# Fitting a minibinder to the strand edge and helices of ZapA

This site on the cell division protein ZapA, from Campylobacterales, poses two chemical problems at once. An exposed strand offers backbone groups that need hydrogen-bond partners, while the helices beside it present aromatic and aliphatic side chains bordered by charges. A binder has to cover the greasy surface without stranding the polar groups.

Target sequence: MKKVTITVASKDYTITLEDAFAAHFSKDLEMVIGKKKGLDTKELLTAFVQKCYENYTQEHQMSAMVMNIESKLSKD

Starting minibinder, 71 residues: NPKFNVEISIEVNGPASDDDRDFAEFILIYAKISAVVNQPPSPEDSKELARLARLFMKTFLRIEKRRAAQQ

Predicted starting complex, target first:
């Protein structure tokens, strides 16, 4: 098991994963975070959407839920 | 399906508000989706990804509801 630390909205989280997935997950995070210290809420949601599209999902509900989340990211 | 039984856990470092715990849930769901994508394709992948997306939406709506109640 490996531990990966991520910062989202100025709070730190420790994720424990199998060694094989820890390397992949860390690479995914590096591509999303780049040179920033961590992620805000919008960036995390964007990473979620991009990961869903990587799988060539045909679930219309998934696409609709992502669009609904994006519409609600603004206040109120 | 043993593909979806990947061991992933998350903890908030330090004291955790309800928002912090919900953000931990977001990160956990993202990691589970990444684990599905990182393994050989399965005919059940679309169903699992839809289940995870619904959990994500439920968590998002819970945060939104809490923040609206605070205004």
């Amino acid at each position: 098991m490996k531990k990966v630390t991520i910062t989202v909205a100025s709070k730190d989280y420790t994720i424990t994963l199998e060694d094989a997935f820890a390397a992949h997950f860390s690479k995914d995070l590096e591509m999303v975070i780049g040179k920033k210290k961590g992620l805000d809420t919008k960036e995390l949601l964007t990473a979620f959407v991009q990961k869903c599209y990587e799988n060539y999902t045909q679930e219309h509900q998934m696409s609709a839920m992502v669009m609904n989340i994006e519409s609600k990211l603004s206040k109120d | 399906n043993p593909k979806f039984n990947v061991e992933i856990s998350i903890e908030v470092n330090g004291p955790a508000s309800d928002d912090d715990r919900d953000f931990a849930e977001f990160i956990l769901i993202y990691a589970k989706i990444s684990a599905v994508v990182n393994q050989p394709p399965s005919p059940e992948d679309s169903k699992e990804l839809a289940r995870l997306a619904r959990l994500f939406m439920k968590t998002f709506l819970r945060i939104e509801k809490r923040r609206a109640a605070q205004q």

None of these binders has been made or assayed, so both structures and binding effects are predictions.

At the start, the binder's strand pairs with target D12, T14 and T16. Its first helix runs from target Y13 toward F25 and F48, and its second lies against target L45, F48 and residues beyond. Each variant is made from, and compared with, the best design so far, the incumbent.

## The first helix and the target's aromatic residues

Y30M/E64W ranks lower than the starting design. Binder Y30 lies against target F25, A47, F48 and K51, whereas binder E64 only grazes target K72. The variant cannot be placed reliably, so its contacts are unknown. Trading a broad ring for a flexible chain is a plausible cost, but the tryptophan may contribute.

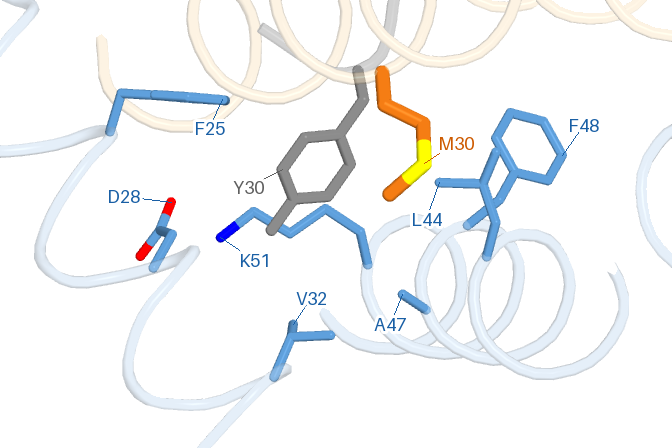
Y30M near target F25, A47, F48 and K51, with the old side chain gray, the new one orange and target residues blue. Only one of the repeated predictions is pictured each time, with dashes for its possible hydrogen bonds; only those that persist from model to model count as bonds in the text.

N38V leaves predicted affinity about where it was and is not kept. Binder N38 touches target F21 and H24 and hydrogen-bonds to the histidine; valine retains only the F21 contact. That hydrogen bond therefore seems to add little net benefit.

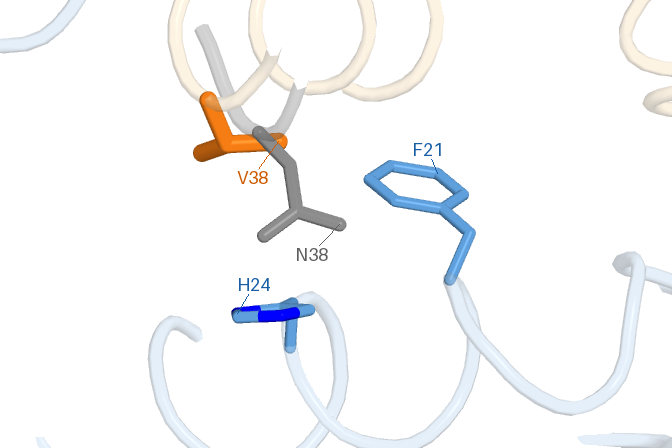
N38V beside target F21 and H24.

## Along the target's strands

With I8L, predicted affinity falls. Binder I8 rests on target L17, and the leucine variant has no dependable docking. The two residues are isomers, so I suspect shape: isoleucine branches at the beta carbon, which generally suits a strand.

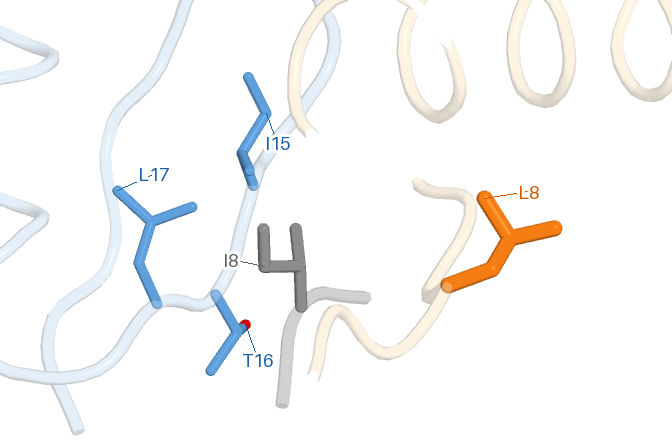
I8L, overlaid on the earlier design's pose, with target I15, T16 and L17.

I10Q/N13H gives a predicted loss. Binder I10 covers target Y13 and I15, while binder N13 pairs with the backbone of target D12 and hydrogen-bonds to T14. The new arrangement is uncertain. An amide on a hydrophobic patch could be costly, as could a ring in place of the compact asparagine, and this pair cannot separate them.

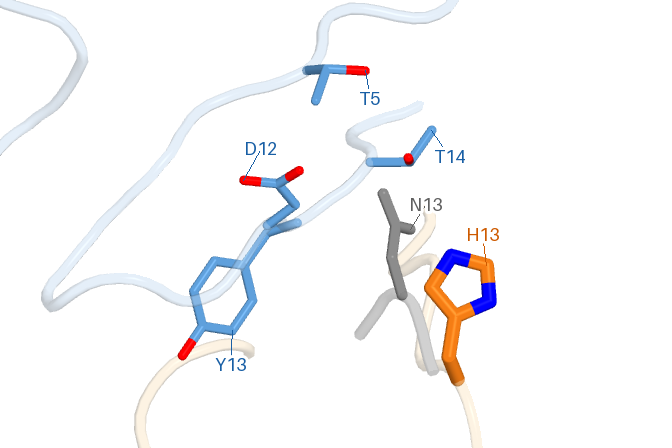
N13H, overlaid on the earlier design's pose, with target D12, Y13 and T14.

I27M is predicted to be damaging. Binder I27 reaches from the first helix into a cluster of target I6, V8, Y13 and I15. No trustworthy complex emerges with methionine, which suggests that hydrophobicity alone is insufficient and that the compact, branched shape matters.

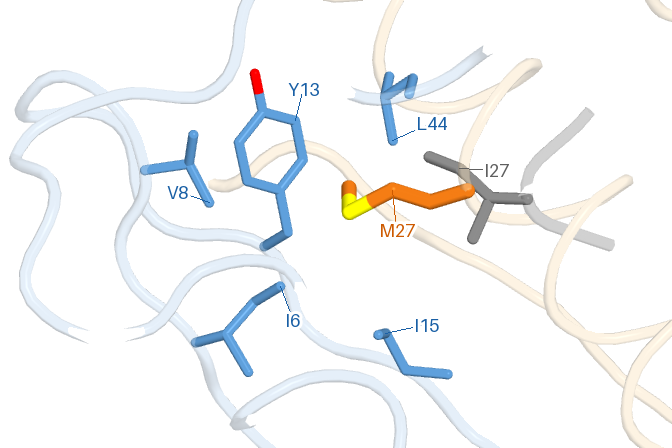
I27M among target I6, V8, Y13 and I15.

E11Y/I27V also ranks lower, again without a well-defined binding mode. Binder E11 pairs with target T14 through its backbone, which tyrosine could in principle still do. Valine at binder 27 keeps the branch but drops a carbon and may underfill the cluster, although its effect is not isolated.

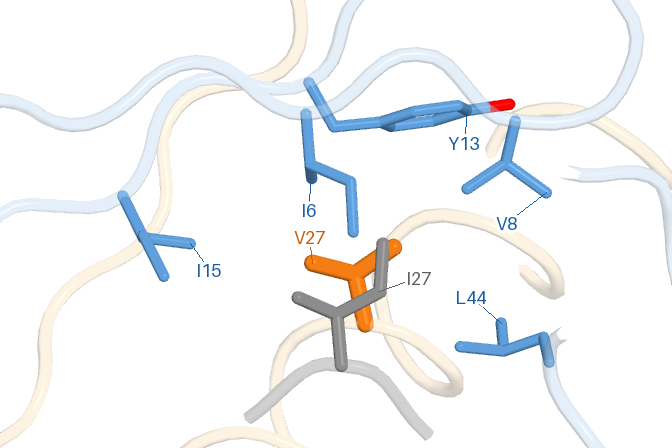
I27V among target I6, V8, Y13 and I15.

F23I brings a predicted gain and becomes the incumbent. The isoleucine keeps the phenylalanine's contacts with target Y13 and T41 and adds V8. Along the same helix, binder F26 now meets target T41 and binder Y30 meets target L44, though some packing against target K51 is lost. My reading is that the smaller side chain lets the helix settle better onto the hydrophobic surface.

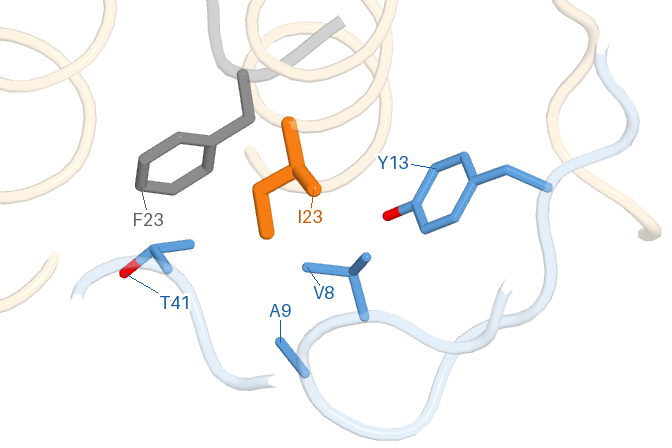
F23I with target V8, A9, Y13 and T41.

## Between strand and helices

Predicted affinity falls with N13T/Y30F. At binder 30, phenylalanine touches target F25, L44, A47 and F48, just as tyrosine does. The threonine, however, has no persistent partner, and backbone pairing with target D12, T14 and T16 disappears. The loosened strand looks the likelier cause, though both replacements remain suspects.

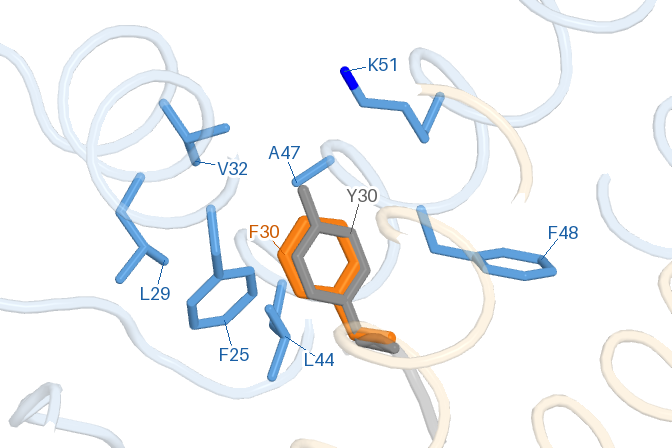
Y30F among target F25, L44, A47 and F48.

Y30F/S46T ranks below the incumbent too. The ring again keeps its neighbors, and threonine at binder 46 preserves the serine's hydrogen bond to target E59. Binder N13 slips off target Y13 and binder I27 off target L44, but the contacts offer no clear explanation. Both Y30F variants lose, which hints at a role for the hydroxyl without establishing one.

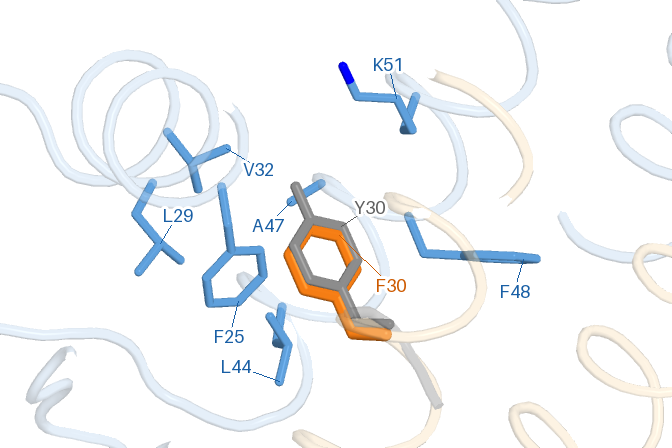
Y30F with target F25, L29, V32 and F48.

For S9L/I27W, the result is a predicted loss. Binder 9 keeps its backbone bond to target T16. The tryptophan gives up target Y13 and reaches F25, L29 and L39, while binder I10 and N13 also lose their hold on target Y13. The large ring may gain its wider reach by disturbing the packing along the strand.

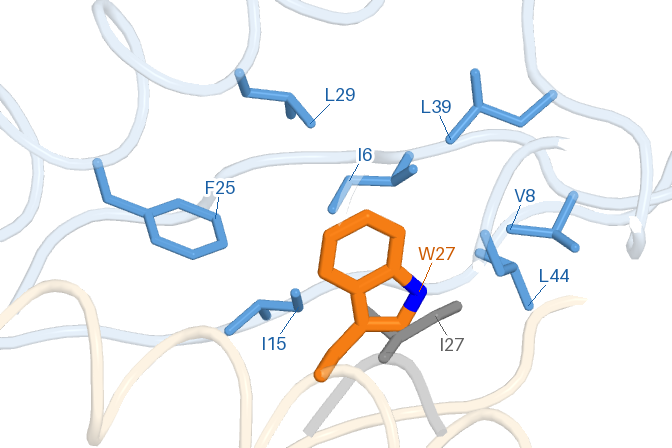
I27W among target I6, V8, I15, F25, L29 and L39.

V12P/D45A ranks higher, and both replacements are carried forward. Binder V12 touches target K11 and Y13; proline keeps only Y13. Next door, binder N13 gains hydrogen bonds to target K11 and the backbone of T14, although binder D20 loses its salt bridge to target K11. Binder 45 has no lasting target contact as either residue. Proline may hold the end of the strand in a useful conformation, and alanine may stabilize the second helix, but the credit cannot be divided.

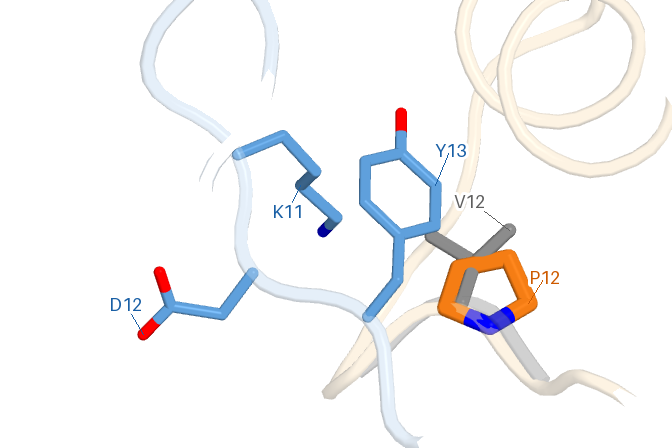
V12P beside target K11, D12 and Y13.

N13Q/F56Y is predicted to be damaging. The longer glutamine keeps much of the asparagine's network but loses target Y13 and the bond to the T14 backbone. At binder 56, tyrosine stays on target L45 and F48 and exchanges packing against L44 for a hydrogen bond to its backbone. Either a poorer fit of the amide or the cost of desolvating a hydroxyl could be responsible.

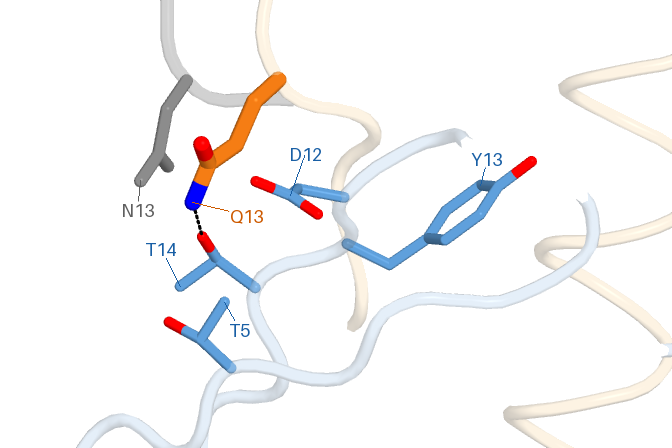
N13Q beside target D12, Y13 and T14.

S9L/Y30H produces a large predicted loss. Leucine again preserves the backbone pairing with target T16. In this incumbent, binder Y30 hydrogen-bonds to target D28 as well as lying against F25, L44, A47, F48 and K51; histidine loses D28, F48 and K51. A smaller, more polar ring probably serves this pocket poorly, although S9L is never tested alone and may share the blame.

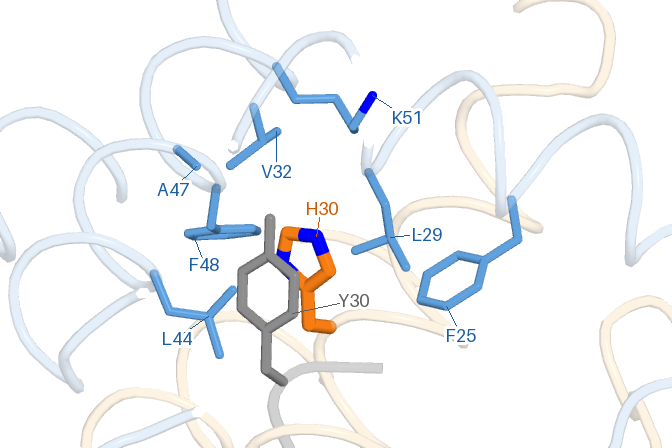
Y30H among target F25, L44, A47, F48 and K51.

## The target helix around L44 and F48

Predicted affinity rises with F26L/L49I, which becomes the incumbent. Leucine at binder 26 keeps target L44 and releases T41, while binder 49 touches target N55 before and after. Elsewhere, binder I29 meets target F48 and the salt bridge from binder D20 to target K11 returns, though binder M57 leaves target L45 and F48. Neither replaced residue gains a partner, so the benefit may come from how the helices seat.

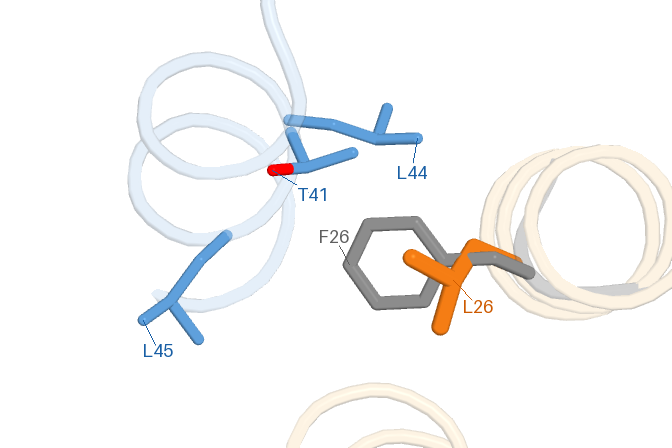
F26L near target T41, L44 and L45.

I33A is predicted to be tolerated, with no real change in rank, and the incumbent stays. Binder I33 spans target F48, K51 and C52, whereas alanine reaches only F48. New contacts from binder V37 and S46 to target N55, and from binder I49 to target C52, may compensate.

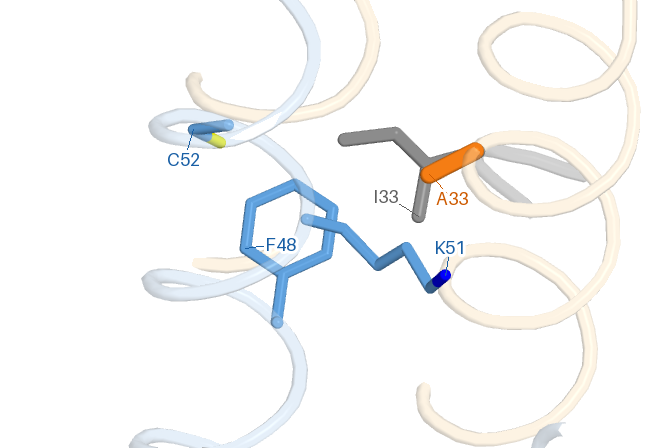
I33A facing target F48, K51 and C52.

A53I ranks about level with the incumbent and is not adopted. Isoleucine adds target C52 to the alanine's contact with F48, but interactions elsewhere lapse, including the salt bridge to target K11. There appears to be room for bulk here, with no net reward for it.

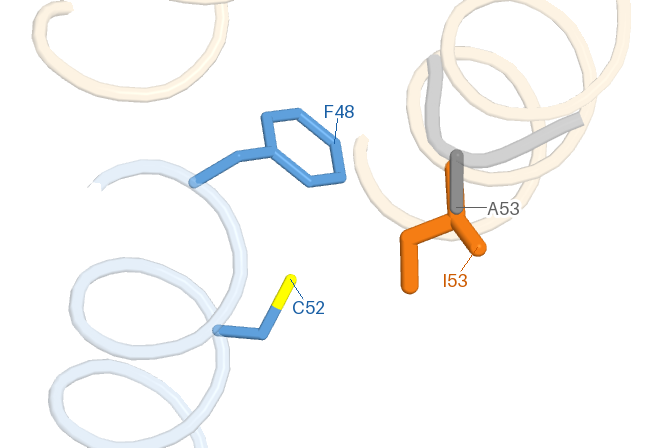
A53I facing target F48 and C52.

A16Y/V37N ranks lower. Binder A16 only brushes target K11, and tyrosine finds no stable partner. At binder 37, a backbone hydrogen bond to target Q58 gives way to a bond from asparagine to the backbone of target K51. Binder N13 meanwhile loses interactions with target K11, Y13 and T14, so the bulky tyrosine may disturb its own loop, though V37N cannot be excluded.

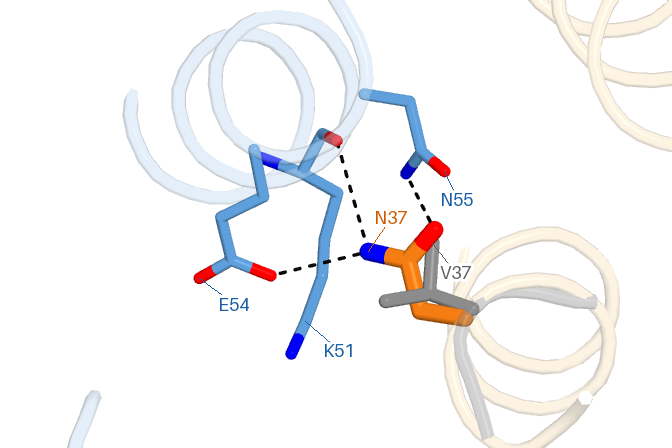
V37N, with the old binder overlaid on the new pose, near target K51, E54 and N55.

## The interface as a whole

The best design carries V12P/F23I/F26L/D45A/L49I. It ranks far higher than the start, and its interface is predicted with confidence.

Final sequence: NPKFNVEISIEPNGPASDDDRDIAELILIYAKISAVVNQPPSPEASKEIARLARLFMKTFLRIEKRRAAQQ

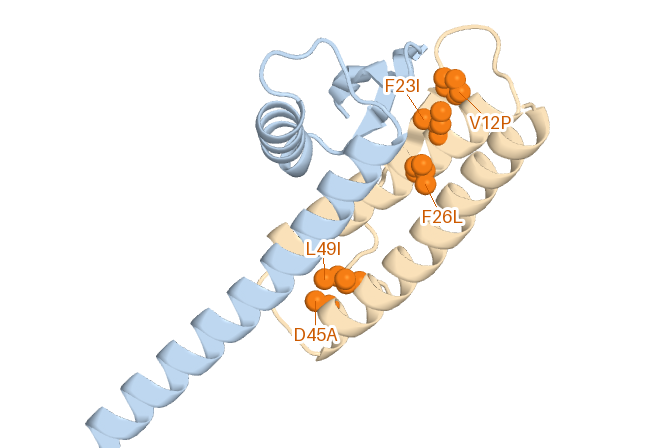
The final complex, with the target pale blue, the binder pale orange and side chains that differ from the start as orange spheres.

Along the target's strand, the predictions favor unbroken backbone pairing with D12, T14 and T16. On the binder, that goes with isoleucine at 8, a hydrophobic residue at 10 and asparagine at 13; every variant replacing that asparagine ranks lower, though each carries another change. Proline at binder 12 is favored together with alanine at 45.

On the binder's first helix, they favor medium-sized aliphatic side chains around a tyrosine. Binder I23 and I27 cover target V8 and Y13, binder L26, which arrives with I49, rests on target L44, and binder Y30 spans target F25 and F48 while hydrogen-bonding to D28. From the second helix, binder F56 adds nonpolar cover over target L44, L45 and F48.

Binder positions 33, 38 and 53 accept the replacements tried. The changes to avoid, on these predictions, are reshaping binder I8 or I27, giving up binder Y30, and gaining local contacts at the expense of the packing and hydrogen bonds around target Y13.